# Side-chain swaps in a minibinder against an Alphaproteobacteria response regulator

The target is a response regulator from Alphaproteobacteria.

Target sequence: MARVLVVEDEFVIALNASMLLEDEGMLVDTAYDGAEALEMIVSNPPSLIVTDYMMPVMDGLELITALRRQGWRGPIILATAISEDRLPSNYKGGHDAYISKPYMAGDFVSLVKELLARAGQ

Starting binder sequence: SKKMRKKLIKLIKEALERVIEKYAPDGKSKIVLISDEDGKNIKILRKAGGKNAKIIEYLVNLLIEMLERLK

Here is the predicted structure of the unmutated complex.
């Protein structure tokens, strides 16, 4: 059973994401900033991470960068209202997929399932 | 299960309270939760106003969709 970590500081959006994925039979944990996410990933590595960009304490790009530097190789979805072409130029692109917020439930679920399937091969 | 459904309804109610506190403190948005005693018939009625109307509308729509999925 796949375990997904949702990293999102807006409670309603995190709850919605969790319900969508749990309805598909996934286990979901939630972190509300990148620092909390790092602690959770170290103690219990997920099968996939969905992270926002703009979060307090540690943002999603800092989180992605830290994970890749530490050798974590699982799939990462960047889910943000910021257009991909507007991400900082010094960000080296450690995410495996991007989805813009607001997203349609079907698009979100399909993307998560696609990346999980590729990782489980 | 009924236990899981009651837990999710409680979380949705808490989420709505957070939206009101964060985005609608000025009273320009009218957001009303209506539920029966067993929590099976929950409605959120809203009239979003003020500077945060767009974000309130988005977040409340998500809450409504979550409630619809519990039916």
């Amino acid at each position: 059973m796949a375990r997904v970590l949702v990293v999102e500081d807006e409670f309603v959006i995190a709850l919605n994401a969790s319900m969508l994925l749990e309805d598909e039979g996934m286990l979901v944990d939630t972190a509300y900033d990148g620092a909390e996410a790092l602690e959770m990933i170290v103690s219990n590595p997920p099968s996939l991470i969905v992270t926002d960009y703009m979060m307090p304490v540690m943002d999603g790009l800092e989180l992605i960068t830290a994970l890749r530097r530490q050798g974590w190789r699982g799939p990462i979805i960047l889910a943000t209202a910021i257009s991909e072409d507007r991400l900082p130029s010094n960000y080296k692109g450690g995410h495996d997929a991007y989805i813009s917020k607001p997203y349609m439930a079907g698009d979100f679920v399909s993307l998560v399932k696609e990346l999980l399937a590729r990782a489980g091969q | 299960s009924k236990k899981m459904r009651k837990k999710l309804i409680k979380l949705i109610k808490e989420a709505l309270e957070r939206v009101i506190e964060k985005y609608a403190p000025d009273g320009k948005s009218k957001i009303v939760l209506i539920s029966d005693e067993d929590g099976k018939n929950i409605k959120i009625l809203r009239k979003a106003g003020g500077k945060n109307a767009k974000i309130i509308e988005y977040l409340v729509n998500l809450l409504i969709e979550m409630l619809e999925r519990l039916k």

None of these binders has been made or assayed; all structures and effects on binding are predictions.

(1) The first variant carries p.Leu63Met in helix 2 of the binder, where the leucine rests against target Val12. Predicted affinity is lower than for the starting design, which remains the reference, the design on which the next variant is built. Met63 still meets Val12, so the loss may reflect a flexible, unbranched chain fitting this spot less snugly than leucine.

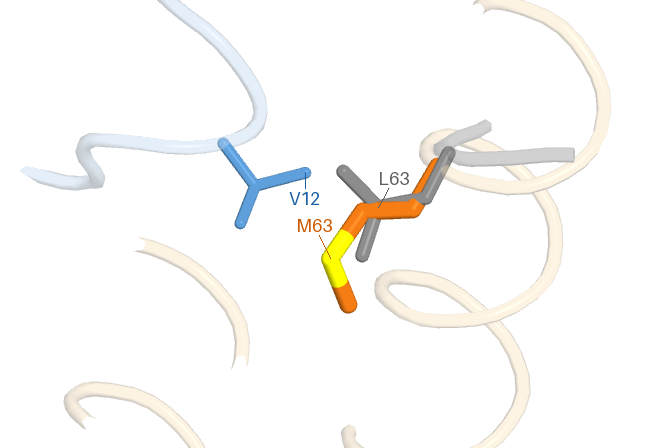
Close-up of p.Leu63Met with target Val12, showing the old side chain in gray, the new one in orange and the target residue in blue. These views use one predicted model apiece and draw its polar contacts as dashes; a bond that most other predictions lack is treated as absent in the text.

(2) The swap p.Leu70Glu alters a loop residue near the binder's C terminus that lies against target Met19. The variant has lower predicted affinity and is set aside. Glu70 keeps the Met19 contact but brings a negative charge close to target Asp23, and repulsion between the carboxylates is the likely cost.

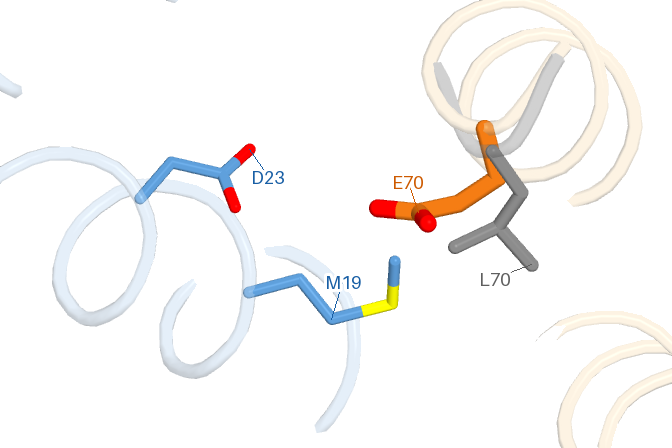
The p.Leu70Glu swap beside target Met19 and Asp23.

(3) In helix 2, p.Met66Gln replaces a methionine that contacts target Leu15, Asn16 and Met19. Predicted affinity is far lower, and the reference stands. The variant cannot be placed reliably on the target, so its contacts are unknown. Glutamine is close to methionine in length but ends in a polar amide, which probably suits this largely nonpolar patch poorly.

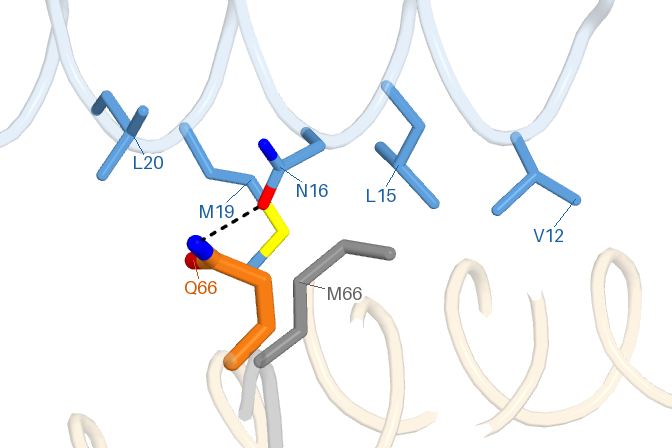
The p.Met66Gln swap with target Val12, Leu15, Asn16, Met19 and Leu20.

(4) The swap p.Ile12Phe enlarges a helix 1 residue that only grazes target Leu15. The result is a much lower predicted affinity, so isoleucine stays. Phe12 does settle against Leu15, but binder Leu8 loses its contact with target Met19. The ring may gain its local packing by disturbing the fit one helical turn away.

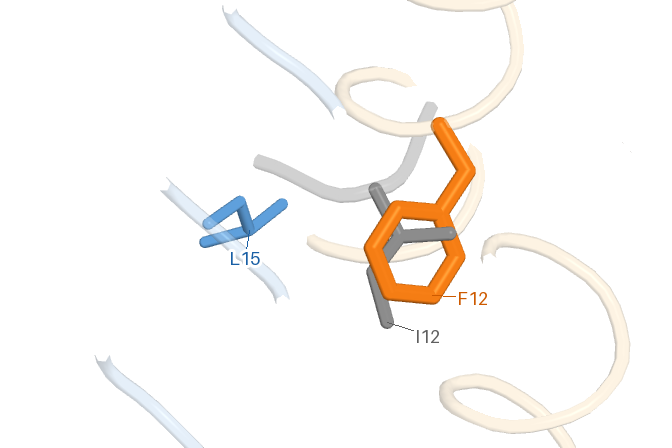
The p.Ile12Phe swap next to target Leu15.

(5) This variant combines p.Ala15Pro and p.Arg18Glu in helix 1 with p.Leu59Tyr in helix 2. In the reference, Ala15 and Arg18 touch target Phe11, while Leu59 sits against target Glu10, Val12 and Ile13. Predicted affinity is far lower, and none of the swaps is kept. No dependable binding arrangement emerges. Proline could distort the helix, glutamate could repel target Glu10 and tyrosine could crowd the leucine's site, but these effects cannot be separated.

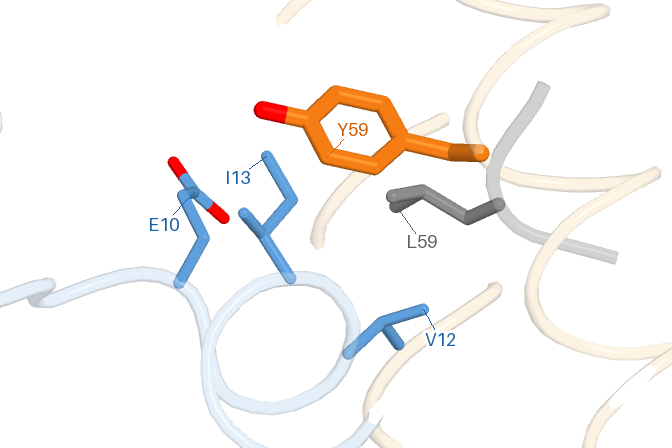
The p.Leu59Tyr swap with target Glu10, Val12 and Ile13.

(6) With p.Tyr23Leu, helix 1 exchanges a tyrosine that both leans on target Glu10 and hydrogen-bonds to it. The variant is dropped, its predicted affinity being far lower. Leu23 makes no lasting target contact, and binder Leu8, Leu11 and Arg18 let go of target Met19, Leu15 and Phe11, respectively. The tyrosine's reach and hydroxyl group therefore appear to help hold much of the helix in place.

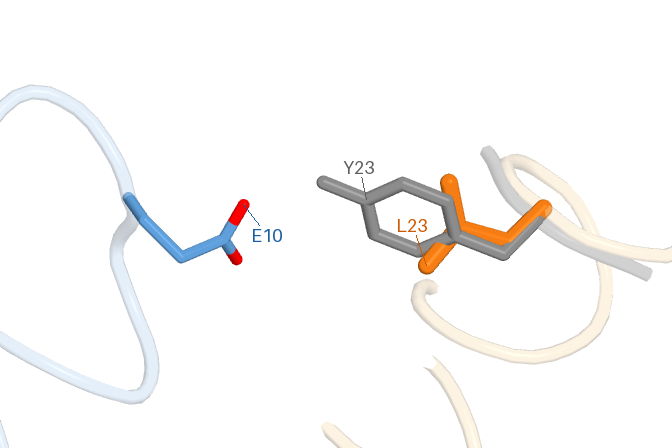
The p.Tyr23Leu swap near target Glu10.

(7) The swap p.Met4Arg falls early in helix 1, where the methionine has no consistent contact with the target. Predicted affinity is higher, and this variant becomes the reference. Arg4 forms salt bridges with target Glu22 and Asp23. A long, positively charged side chain seems to extend the interface to an acidic patch that methionine leaves unused.

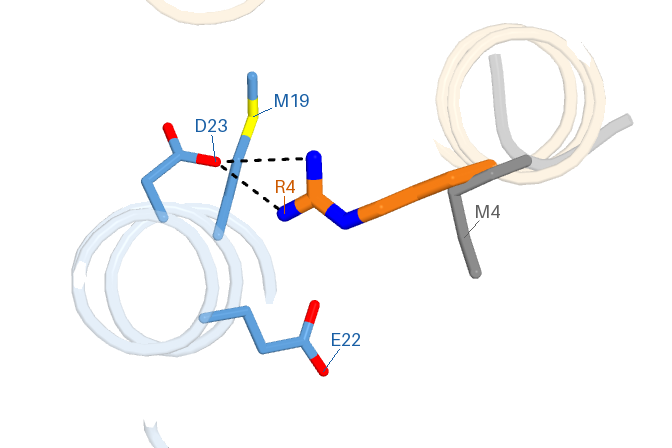
The p.Met4Arg swap with target Met19, Glu22 and Asp23.

(8) One turn along helix 1, p.Leu8Ile changes a residue that rests on target Met19. Predicted affinity is about the same, and the reference keeps its leucine. Ile8 also touches Met19, suggesting that this contact is fairly indifferent to where the side chain branches.

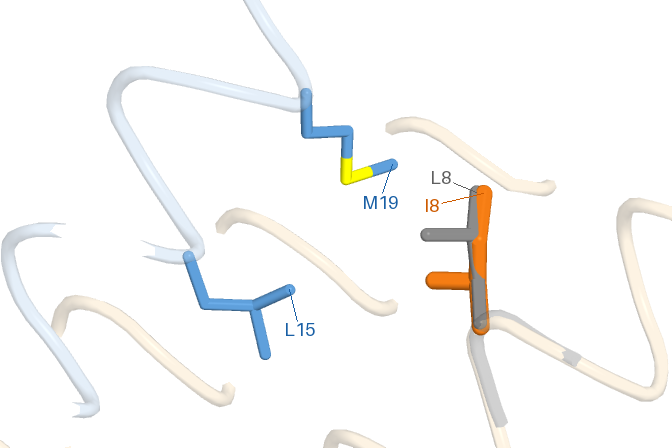
The p.Leu8Ile swap beside target Leu15 and Met19.

(9) The swap p.Arg4Phe puts an aromatic ring in place of the helix 1 arginine paired with target Glu22 and Asp23. It lowers predicted affinity, so Arg4 is retained. Phe4 finds no stable partner on the target. The missing salt bridges are the simplest explanation, since nonpolar bulk offers little to an acidic surface.

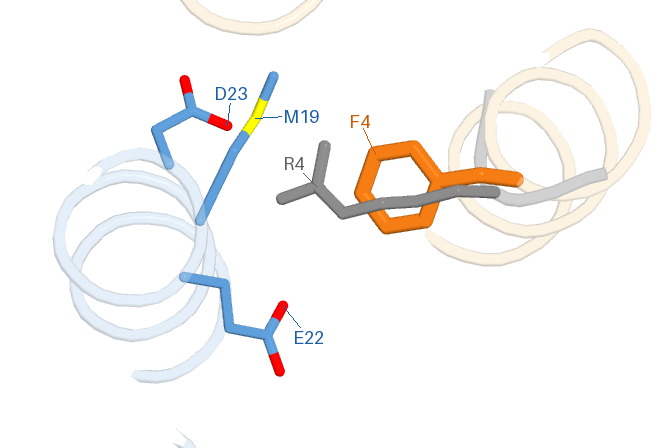
The p.Arg4Phe swap with target Met19, Glu22 and Asp23.

(10) In p.Arg18Leu, the residue replaced is a helix 1 arginine lying against target Phe11. Predicted affinity is essentially unchanged, and the swap is not adopted. Leu18 preserves the contact with the ring. The arginine here probably contributes through its hydrocarbon portion more than through its charge.

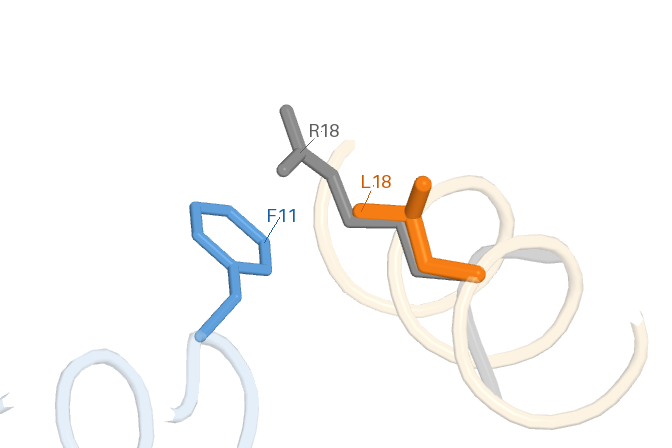
The p.Arg18Leu swap next to target Phe11.

(11) The swap p.Arg4Thr places a small polar residue where the binder's arginine bridges to target Glu22 and Asp23. Predicted affinity comes out lower, leaving the reference as it is. Thr4 has no persistent target contact. Being short and uncharged, it presumably cannot engage the acidic pair, much as the neutral methionine and phenylalanine do not.

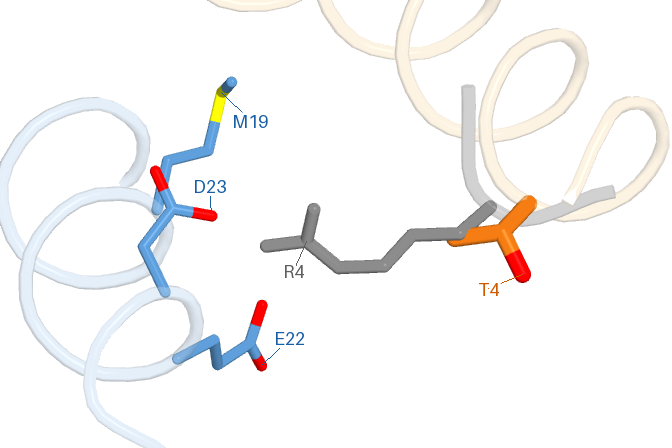
The p.Arg4Thr swap with target Met19, Glu22 and Asp23.

(12) The swap p.Leu8Arg introduces a charge at the helix 1 position that contacts target Met19. With higher predicted affinity, this variant takes over as the reference, carrying both Arg4 and Arg8. Arg8 still lies along Met19 and adds salt bridges to target Glu22 and Asp23, although binder Leu70 no longer touches Met19. The arginine's stem likely stands in for leucine while its charged tip reaches the acids, a gain that appears to outweigh the lost contact.

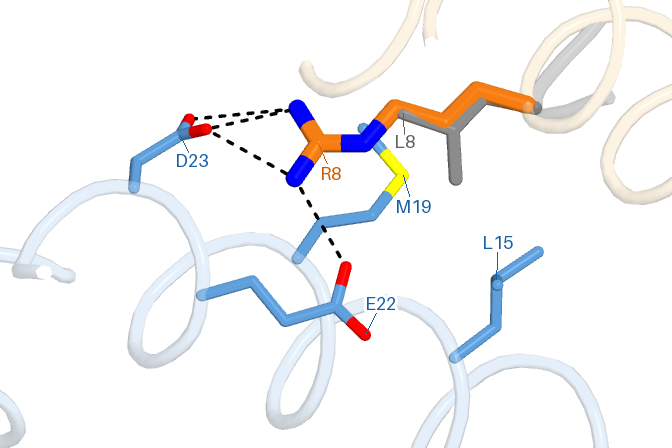
The p.Leu8Arg swap with target Leu15, Met19, Glu22 and Asp23.

(13) In the middle of helix 1, p.Ala15Met lengthens a side chain that sits against target Phe11. Predicted affinity is lower, and alanine is kept. Met15 touches target Val12 as well as Phe11, so the contacts alone do not explain the drop. One possibility is that a small residue lets the helix approach the target more comfortably.

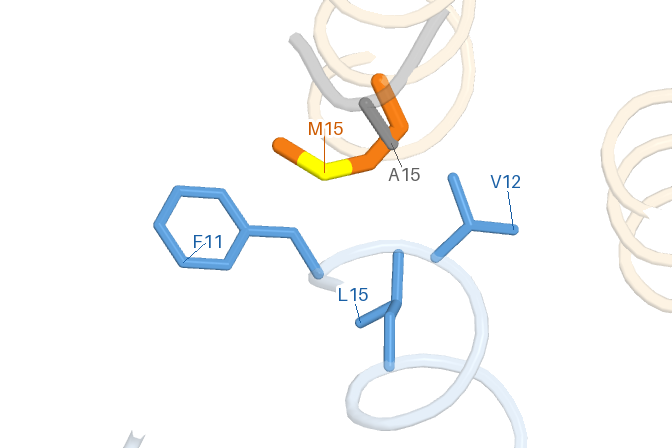
The p.Ala15Met swap beside target Phe11, Val12 and Leu15.

(14) This variant carries p.Leu11Phe, p.Lys22Arg and p.Tyr23Lys, all in helix 1. In the reference, Leu11 contacts target Leu15, Lys22 forms a salt bridge with target Glu10, and Tyr23 rests against and hydrogen-bonds to the same glutamate. Predicted affinity is much lower, and the set is discarded. The binder shifts on the target: its new Phe11 meets target Phe11 and Leu15, while Arg22 and Lys23 hold no steady contact. Binder Arg8 and Ile12 now pack against target Leu15, and binder Lys43 pairs with target Asp9. However, binder Arg4 and Arg8 lose their bridges to target Asp23, and binder Ala15 leaves target Phe11. Removal of Tyr23 is a plausible contributor, given variant 6, but no swap is isolated here.

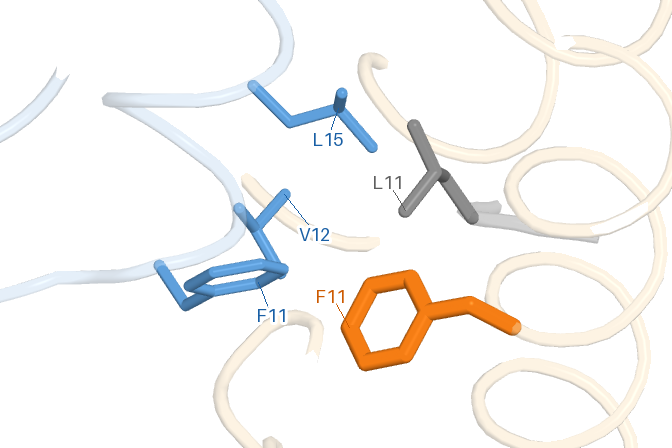
The binder's p.Leu11Phe swap with target Phe11, Val12 and Leu15.

(15) The swaps p.Arg4Lys and p.Ala15Lys in helix 1 accompany p.Tyr58Ser in helix 2. In the current reference, Arg4 hydrogen-bonds to the backbone of target Glu22 and bridges to Asp23, Ala15 touches target Phe11, and Tyr58 covers target Ile13 and Pro102. The combination gives far lower predicted affinity and is not carried forward. Its position on the target is too uncertain to assign contacts. Lys15 may be too large and polar for its site, Ser58 may give up the ring's packing, and Lys4 may imitate arginine imperfectly; the share of each is unknown.

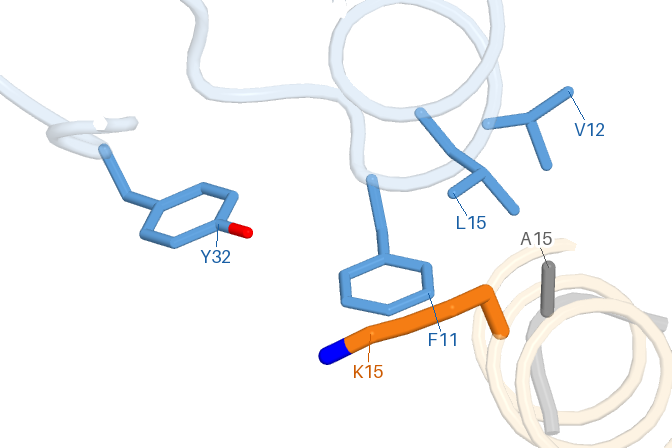
The p.Ala15Lys swap, with the variant laid onto the reference's pose, near target Phe11, Val12, Leu15 and Tyr32.

(16) This variant joins p.Arg18Tyr in helix 1 with p.Arg46Tyr in strand 2 and p.Gly49Lys in a loop. Arg18 lies against target Phe11, whereas Arg46 and Gly49 have no regular target contact. Predicted affinity is higher, and all three swaps enter the reference. Tyr18 keeps the Phe11 contact and also packs against and hydrogen-bonds to target Glu10, while Tyr46 and Lys49 stay out of the interface. A ring bearing a hydroxyl plausibly suits adjacent aromatic and acidic residues. The gain cannot be assigned to Tyr18 alone, however, because the other swaps could act through the binder's fold.

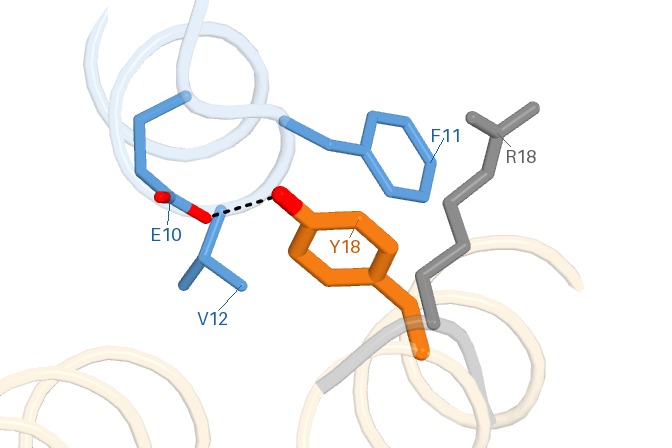
The p.Arg18Tyr swap with target Glu10, Phe11 and Val12.

Variant 16 is the best design overall. It differs from the start by p.Met4Arg, p.Leu8Arg, p.Arg18Tyr, p.Arg46Tyr and p.Gly49Lys. Its predicted affinity is far higher than that of the starting design, and its interface is modelled with confidence.

Final binder sequence: SKKRRKKRIKLIKEALEYVIEKYAPDGKSKIVLISDEDGKNIKILYKAKGKNAKIIEYLVNLLIEMLERLK

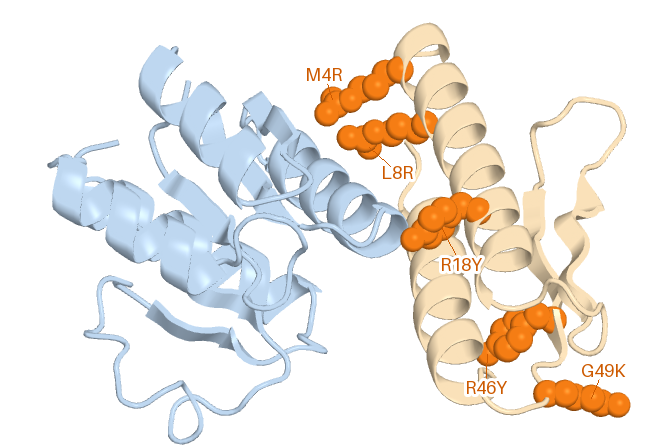
The whole final complex, with the target in pale blue, the binder in pale orange and the side chains that differ from the start as orange spheres.

The predictions favor a binder that covers the nonpolar face of the target helix running from Phe11 to Leu20 and supplies polar partners to the acidic residues at either end. On binder helix 2, Tyr58, Leu59, Leu62 and Leu63 together cover target Val12, Ile13 and Pro102. Binder Met66 spans target Leu15, Asn16 and Met19, and binder Arg69 lies on target Leu20 while hydrogen-bonding to Asn16. On helix 1, Leu11 and the small Ala15 meet target Leu15 and Phe11, respectively. Of these binder residues, single swaps support Ala15, Leu63 and Met66; the roles of the rest are inferred from modelled contacts.

Near target Glu22 and Asp23, the predictions favor arginine at binder positions 4 and 8. Near target Glu10, they favor tyrosine at binder position 23 and, less certainly, at position 18, where leucine and arginine perform alike. The starting salt bridge from binder Lys22 to that glutamate is not among the final contacts.

The predictions disfavor an acidic residue at binder position 70, close to target Asp23, as well as a neutral residue at position 4, a polar amide at position 66, methionine at position 63 and loss of Tyr23. They also disfavor the larger side chains tried at binder positions 12 and 15, where added local contact comes with lower predicted affinity.